# An antibody Fv against the protease Prp

The Fv covered a helix, a neighbouring strand and the surrounding loops of the ribosomal processing cysteine protease Prp from Lachnospiraceae. All structures and outcomes here were computed, not measured.

Target: MIRVTVTKHHGTYTQLVCDGHAGFAEYGSDIVCAACSMLILNTINGLDAITHTKMDVQSEESGHIEVTFREELNDREMVLLDAMILGLTQVRKEYGNSYLKFYIKEV

Starting Fv: VH: QVQLVQSGAEVKKPGSSVKVSCKASGGTFSSLVLSWVRQAPGQGLEWMGGINVKYGTTNYAQKFQGRVTITADESTSTAYMELSSLRSEDTAVYYCARDIPFLPFAFALAVWGQGTMVTVSS VL: QSVLTQPPSVSGAPGQRVTISCTGGNSDEGGGLGGHWYQQLPGAAPKLLIYGNIIRLSGVPDRFSGSQSGTSASLAITGLQADDEADYYCQSYDMELGGAFFGGGTQLTVL

Predicted complex (target, then binder):
């Protein structure tokens, strides 16, 4: 099962935490992992290469990824993350909560 | 934390086969995607193939297709790489390595075994 | 056949910044989503530093960073230290051929 948590503060995203712990799954596990990985990595790479976002990206060998945004995100950066969230919402709809748990936290 | 421990060094004659083992500990073996990478003395890294342990599916580099067989034994938490029809240019250190679980088809090799030296000489 | 091109060697003095490039021949393999970087100290197994172009593993100092531009990926090392002296490999994968492939390696010397 994959867990994705996006943290929001005063209307902008401040943190993205992905915990891709490899759960045992017969169907869709590789497909769900593939879809989520592409959405998250494409967004992180887009923030780096397109918007040059000031962010800290850390990862563990377990597949845990933590992204912290150092400054308040602008409109272009917010659009990239909103597009990622839209994609993850569709993955969750298609395959259910057994494979992807997705949270948005307001702090 | 996953650890990978490989079998010891081997000396082989041309035309024979070698089977290197890679024992995993500290994690769930059936969830692993494992790769085999070799390195000839003074040379770079060369990917040979890999296995998705859960499904038993393998993928091999074209250069080794027909000579390499990668298997896994869930009961012993051990993967194997067998290379047949050995030649002197197969002399190398052979590594097993684990893909990051989140990105299995990205082939990001996060955990490496200590390596197994295989020497092929007459 | 996919090829990743790295400079054979780079050097720098302690405290300096060095950059190692990785370019995929006539394709976009060097800078795609599968851009990974490894450090190999003498006599040791490779160690993954960075994957997905920019994602640094825990325990890797933040003076190591990755970036991507077009068909190229880059590893940057700032605040160069003597124990950074090693071989560095970029690596990508090819979905069509279903395999991983490495650059030829870059020997970093700290002067």
């Amino acid at each position: 099962m994959i867990r994705v948590t996006v943290t929001k503060h005063h209307g902008t995203y401040t943190q993205l935490v992905c915990d891709g712990h490899a759960g045992f799954a017969e169907y869709g596990s590789d497909i769900v992992c593939a879809a989520c990985s592409m959405l998250i990595l494409n967004t992180i790479n887009g923030l780096d290469a397109i918007t040059h976002t000031k962010m800290d990206v850390q990862s563990e060998e377990s597949g845990h990824i933590e992204v912290t945004f150092r400054e308040e995100l602008n409109d272009r950066e917010m659009v990239l993350l909103d597009a990622m969230i839209l994609g993850l919402t569709q993955v969750r709809k298609e395959y259910g909560n057994s494979y992807l748990k997705f949270y948005i936290k307001e702090v | 934390q996953v650890q990978l421990v490989q079998s010891g060094a081997e000396v082989k004659k041309p035309g024979s086969s070698v089977k290197v083992s890679c024992k995993a500990s500290g994690g769930t073996f059936s969830s692993l995607v494992l790769s085999w990478v070799r390195q000839a003395p003074g040379q770079g890294l060369e990917w040979m193939g890999g296995i998705n342990v859960k499904y038993g599916t393998t993928n091999y580099a074209q250069k080794f297709q027909g000579r390499v067989t990668i298997t896994a034994d869930e009961s012993t938490s051990t993967a194997y790489m067998e290379l047949s029809s050995l030649r002197s240019e197969d002399t190398a250190v052979y590594y097993c390595a684990r893909d990051i679980p989140f990105l299995p088809f990205a082939f990001a090799l996060a955990v490496w075994g200590q390596g197994t030296m295989v020497t092929v000489s007459s | 056949q996919s090829v990743l091109t790295q400079p054979p060697s780079v050097s720098g003095a302690p405290g300096q910044r060095v950059t190692i490039s990785c370019t995929g021949g006539n394709s976009d393999e060097g800078g795609g989503l599968g851009g990974h970087w490894y450090q190999q100290l003498p006599g040791a197994a490779p160690k993954l530093l960075i994957y997905g172009n920019i994602i640094r593993l825990s325990g890797v100092p933040d003076r190591f960073s990755g970036s991507q531009s077009g068909t190229s990926a880059s590893l940057a090392i700032t605040g160069l230290q003597a124990d950074d002296e090693a071989d560095y490999y970029c690596q990508s994968y090819d979905m069509e051929l279903g395999g991983a492939f490495f650059g030829g390696g870059t020997q970093l010397t700290v002067l």

Numbering is sequential along each chain. Fv residues are marked heavy or light, and the rest are the target's.

## Step 1: heavy Leu103 to Ser, heavy Pro104 to Trp

In CDR-H3, the leucine lay against Ser37 and Leu41, and the proline against Cys33. Predicted binding was level with the starting design, which was kept. The serine only grazed its neighbours while the tryptophan added Asp30, so loss and gain may have cancelled.

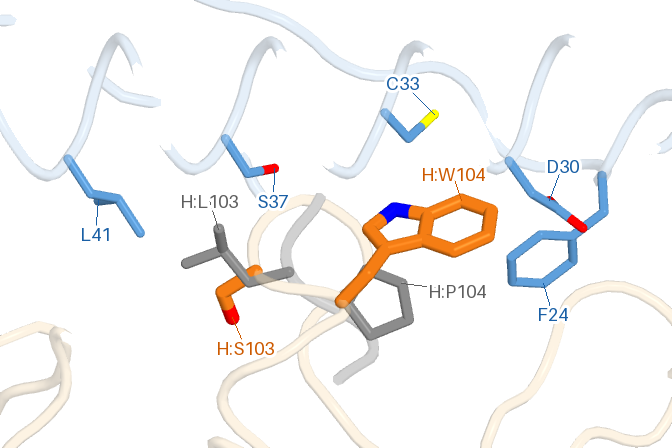
Heavy Leu103 to Ser and Pro104 to Trp near Asp30, Cys33, Ser37 and Leu41, with old side chains gray, new ones orange and target residues blue. Each close-up shows one of several predicted models, with close polar atoms joined by dashes; the discussion ignores those that don't recur across predictions.

## Step 2: heavy Thr58 to Pro, heavy Asp99 to Val

Neither residue, in CDR-H2 and CDR-H3 respectively, touched the target consistently. Predicted binding strengthened, and this became the working design. The replacements made no steady contact either, but the pose shifted. The contacts did not explain the gain, though altered loop conformations might.

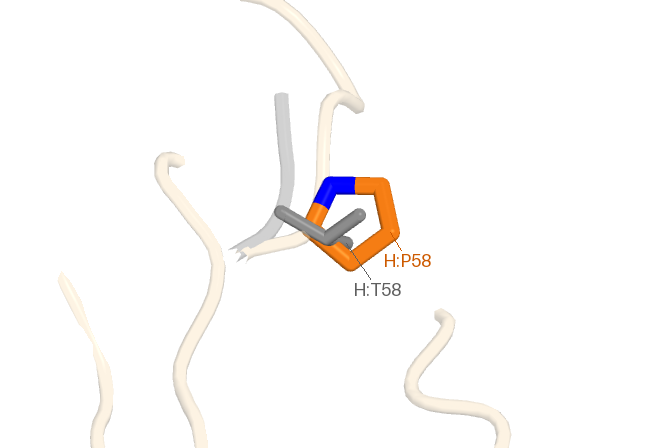
Heavy Thr58 to Pro, with the old binder laid onto the new pose and no target residue close enough to draw.

## Step 3: heavy Leu103 to Val, light Leu57 to Tyr

The heavy leucine contacted Ser37 and Leu41, while the light one, in CDR-L2, lay along Ser59, Glu60 and Glu61. The pair severely impaired predicted binding and was dropped. No reliable pose emerged, leaving the cause open.

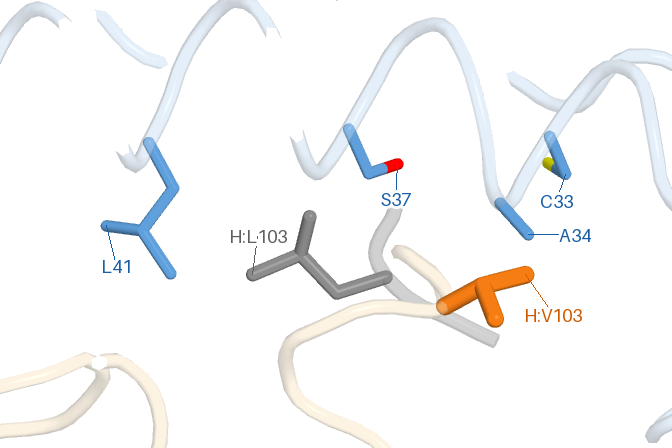
Heavy Leu103 to Val near Ser37 and Leu41.

## Step 4: heavy Ile100 to Lys, light Tyr51 to Leu

The CDR-H3 isoleucine rested on Gly63, and the framework tyrosine both leaned on and hydrogen-bonded to Ser59. These substitutions greatly weakened predicted affinity and were discarded. The model could not place the Fv with confidence. Crowding a charge into the interface or removing the hydroxyl could have been responsible.

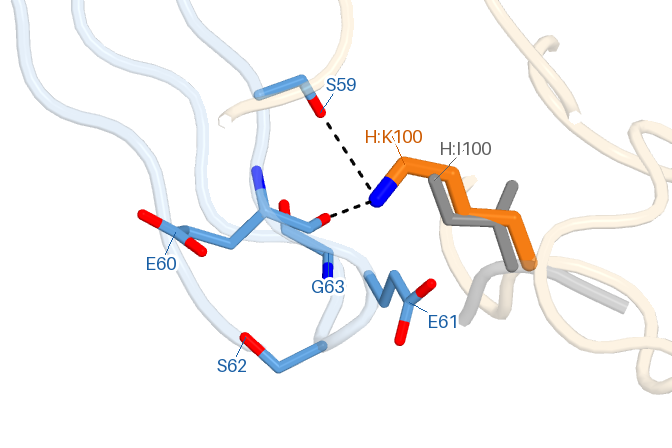
Heavy Ile100 to Lys beside the Ser59 to Gly63 segment.

## Step 5: heavy Pro104 to Thr, light Leu33 to Phe

The proline touched Cys33, and the CDR-L1 leucine covered Met38, Leu41, Asn42 and Asn45. Predicted affinity held steady, and the working design stayed. The threonine kept Cys33, but the phenylalanine retained only Met38. New hydrogen bonds to the backbone of Gly20 and Gly23 may have compensated.

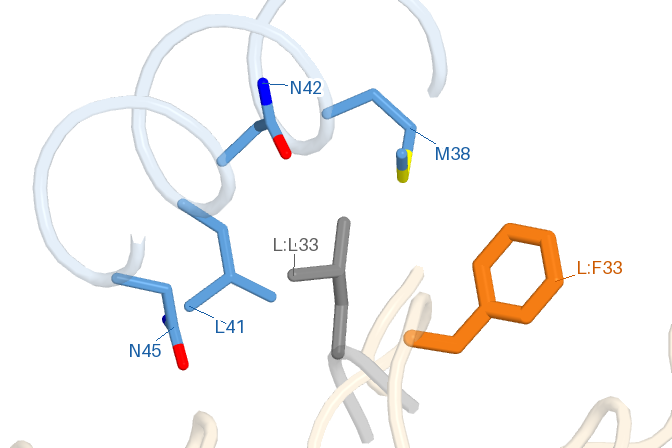
Light Leu33 to Phe near Met38, Leu41, Asn42 and Asn45.

## Step 6: heavy Pro104 to Ile

This substitution changed only the proline against Cys33. It tied with the working design in predicted binding and was not adopted. The isoleucine added Tyr27, but extra bulk here apparently bought little.

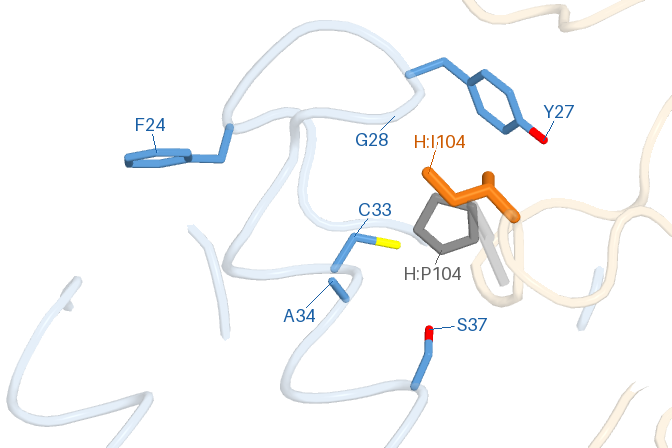
Heavy Pro104 to Ile near Tyr27 and Cys33.

## Step 7: heavy Leu103 to Met, heavy Ala106 to Ile

The leucine sat on Ser37 and Leu41, while the alanine, also in CDR-H3, had no steady partner. On this prediction binding was stronger, and both were carried forward. The methionine preserved the leucine's contacts and the isoleucine reached Leu41. Fuller burial of that hydrophobic side chain plausibly helped, though neither substitution was tested alone.

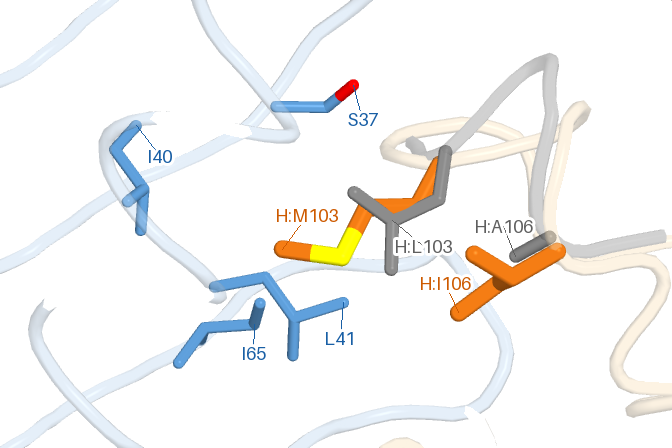
Heavy Leu103 to Met and Ala106 to Ile near Ser37 and Leu41.

## Step 8: heavy Tyr55 to Ser, light Tyr51 to Lys

The heavy tyrosine, in CDR-H2, lay against Ala25 and Glu26, and the light one held Ser59. Predicted binding was badly impaired, so the working design stood. There was no dependable pose to interpret, but two aromatic contacts had been removed at once.

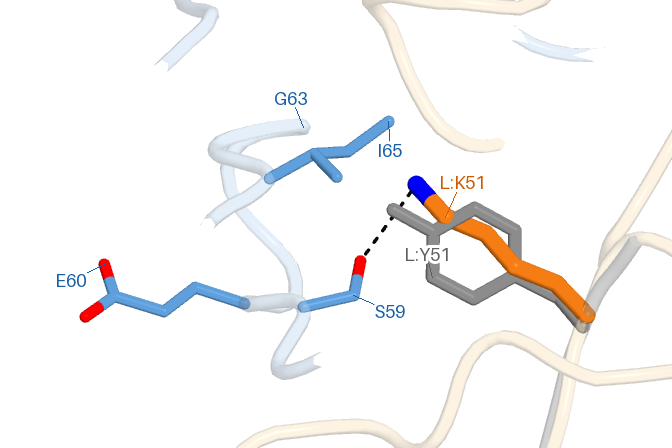
Light Tyr51 to Lys near Ser59 and Glu60.

## Step 9: light Leu57 to Met

The leucine now touched Glu60 and Glu61. The substitution improved predicted affinity and entered the working design. The methionine contacted only Glu61, which heavy Ile100 now reached too. Perhaps the unbranched side chain let both settle around the glutamate's aliphatic stem.

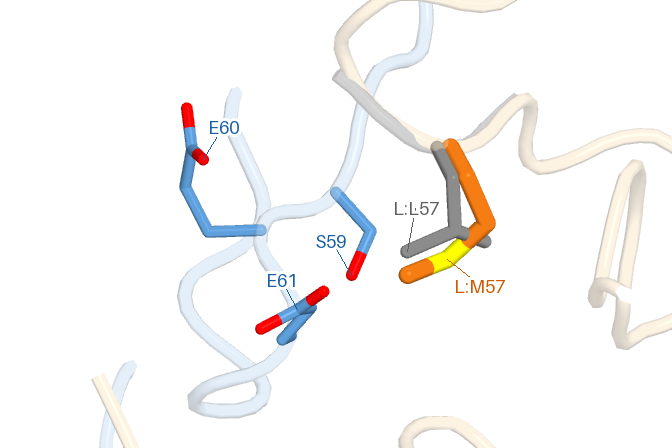
Light Leu57 to Met beside Ser59, Glu60 and Glu61.

## Step 10: heavy Ile100 to His

The isoleucine nestled against Glu61 and Gly63. Predicted affinity declined steeply, and the isoleucine stayed. The histidine hydrogen-bonded to Ser59 and the Glu60 backbone but gave up Glu61, while heavy Tyr55 lost contacts with Ala25 and Glu26. The new bonds probably did not repay burying a polar group, a reading consistent with the earlier lysine.

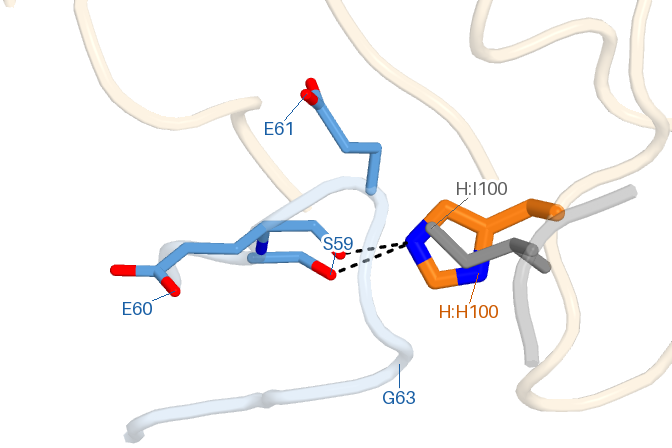
Heavy Ile100 to His near Ser59, Glu60, Glu61 and Gly63.

## Step 11: heavy Ser31 to His, light Tyr51 to Ser

The CDR-H1 serine brushed His21 and Ala22, and the tyrosine engaged Ser59. The working design kept a large advantage in predicted binding and was retained. The histidine merely grazed His21, the new serine found no steady partner, and light Ser58 lost its hydrogen bond to Glu60. Removing the ring seemed the likelier cause.

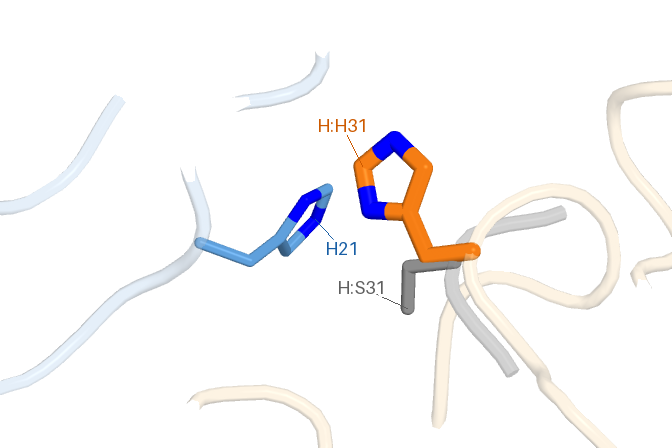
Heavy Ser31 to His near His21.

## Step 12: heavy Val111 to His, light Ile55 to His

The CDR-H3 valine touched Glu61, and the CDR-L2 isoleucine lay on Val57 and Ser59. Binding was predicted to be far weaker, and neither was kept. No convincing pose formed. Polar rings may suit these aliphatic contacts poorly, but their effects could not be separated.

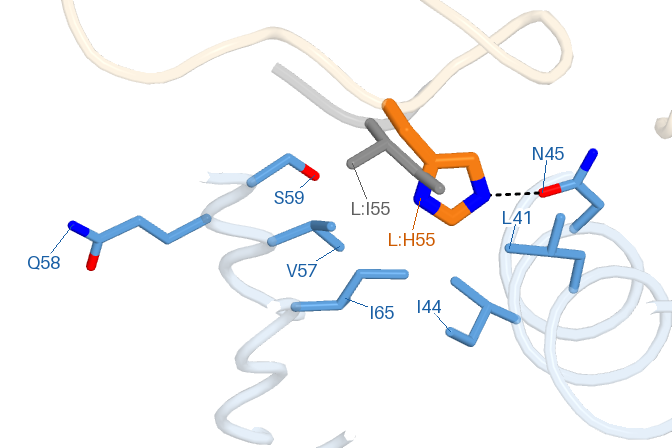
Light Ile55 to His near Ile44, Val57 and Ser59.

## Step 13: heavy Tyr55 to Arg, heavy Phe102 to Lys

The tyrosine contacted Gly23 and hydrogen-bonded to the backbone of Ala25 and Glu26. The CDR-H3 phenylalanine filled a largely hydrophobic pocket including Ile2, Cys18, Ile40 and Ile65. The pair impaired predicted binding and was set aside. The arginine formed a salt bridge with Asp30, while the lysine lay against Gly20 and His21 instead. Vacating the pocket probably outweighed the ion pair.

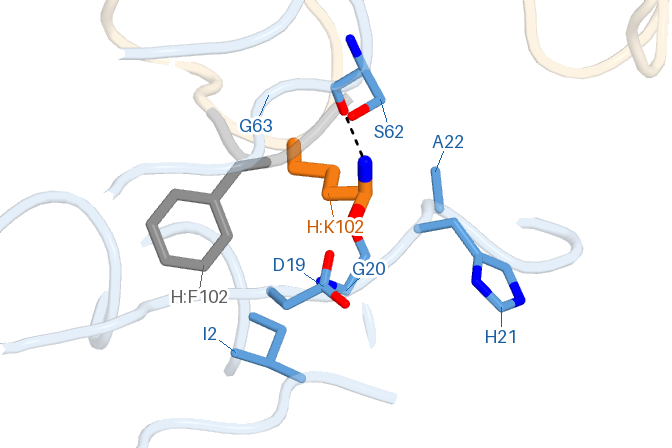
Heavy Phe102 to Lys near Ile2, Gly20 and His21.

## Step 14: heavy Asn52 to Gln, light Tyr51 to Gln

The CDR-H2 asparagine skimmed Gly23, and the tyrosine still held Ser59. The substitutions sharply weakened predicted affinity and were dropped. The heavy glutamine reached Glu26 and Tyr27. The light one kept a hydrogen bond to Ser59 but lost the packing, suggesting that the ring mattered beyond its hydroxyl.

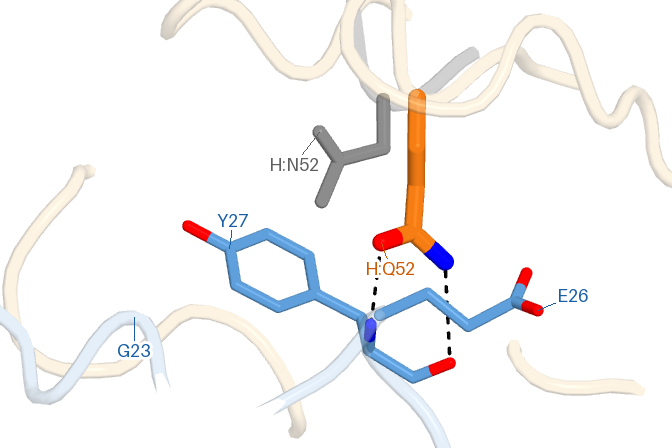
Heavy Asn52 to Gln near Gly23, Glu26 and Tyr27.

## Step 15: heavy Met103 to Ser, light Gly32 to Tyr

The methionine lay on Ser37 and Leu41, and the CDR-L1 glycine made no lasting contact. Predicted affinity improved, giving a new working design. The serine hydrogen-bonded to Ser37. The tyrosine covered Met38, Leu41, Asn42 and Asn45 and hydrogen-bonded to Asn42. A ring with a hydroxyl plausibly suited this partly polar helix face, though the credit could not be divided.

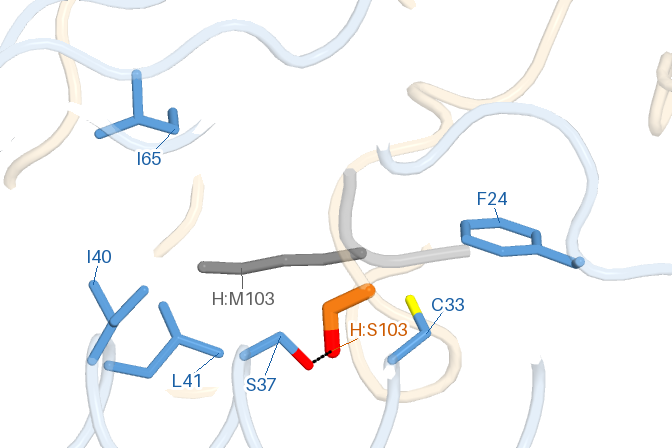
Heavy Met103 to Ser near Ser37 and Leu41.

## Step 16: heavy Tyr55 to Arg, light Leu33 to Tyr

By now the tyrosine only brushed Asp30, and the leucine Met38 and Leu41. Predicted binding was a tie, and the working design remained. The arginine again paired with Asp30. Light Tyr33 covered the helix and hydrogen-bonded to Asn42, but light Tyr32 lost Met38 and Leu41, so the rings apparently competed for one patch.

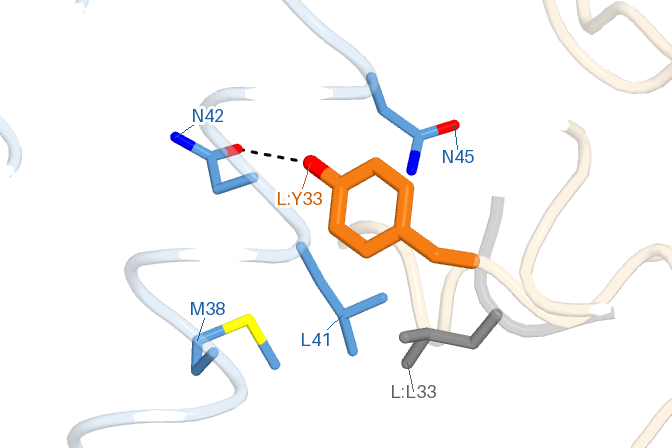
Light Leu33 to Tyr near Met38, Leu41, Asn42 and Asn45.

## What the target wants

The best design came from step 15, with a confidently modelled interface and far better predicted binding than the start. It carried heavy Pro58, Val99, Ser103 and Ile106, and light Tyr32 and Met57.

Final Fv: VH: QVQLVQSGAEVKKPGSSVKVSCKASGGTFSSLVLSWVRQAPGQGLEWMGGINVKYGTPNYAQKFQGRVTITADESTSTAYMELSSLRSEDTAVYYCARVIPFSPFIFALAVWGQGTMVTVSS VL: QSVLTQPPSVSGAPGQRVTISCTGGNSDEGGYLGGHWYQQLPGAAPKLLIYGNIIRMSGVPDRFSGSQSGTSASLAITGLQADDEADYYCQSYDMELGGAFFGGGTQLTVL

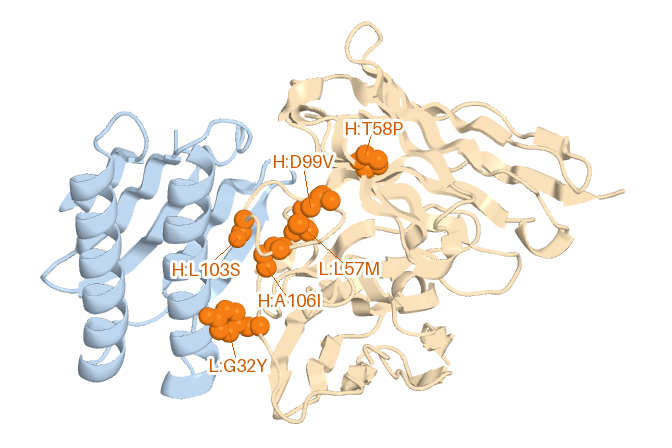
The final complex, target pale blue and binder pale orange, with side chains that differ from the start as orange spheres.

Along the helix, the predictions favored an aromatic at heavy 102 reaching Ile65, an aliphatic at heavy 106 on Leu41, and one CDR-L1 tyrosine bonded to Asn42. Heavy 103 accepted methionine or serine, and heavy 104 was permissive.

Along the strand and its loop, they favored isoleucine at heavy 100 and light 55, methionine at light 57, and tyrosine at light 51, with light Arg56 and Ser58 pairing backbone to backbone with the target. Every variant lacking light Tyr51 fared far worse, although each carried a second substitution.

The predictions argued against polar or charged replacements at heavy 100 and 102, and, less certainly, at heavy 111 and light 55. A salt bridge to Asp30 brought no evident gain.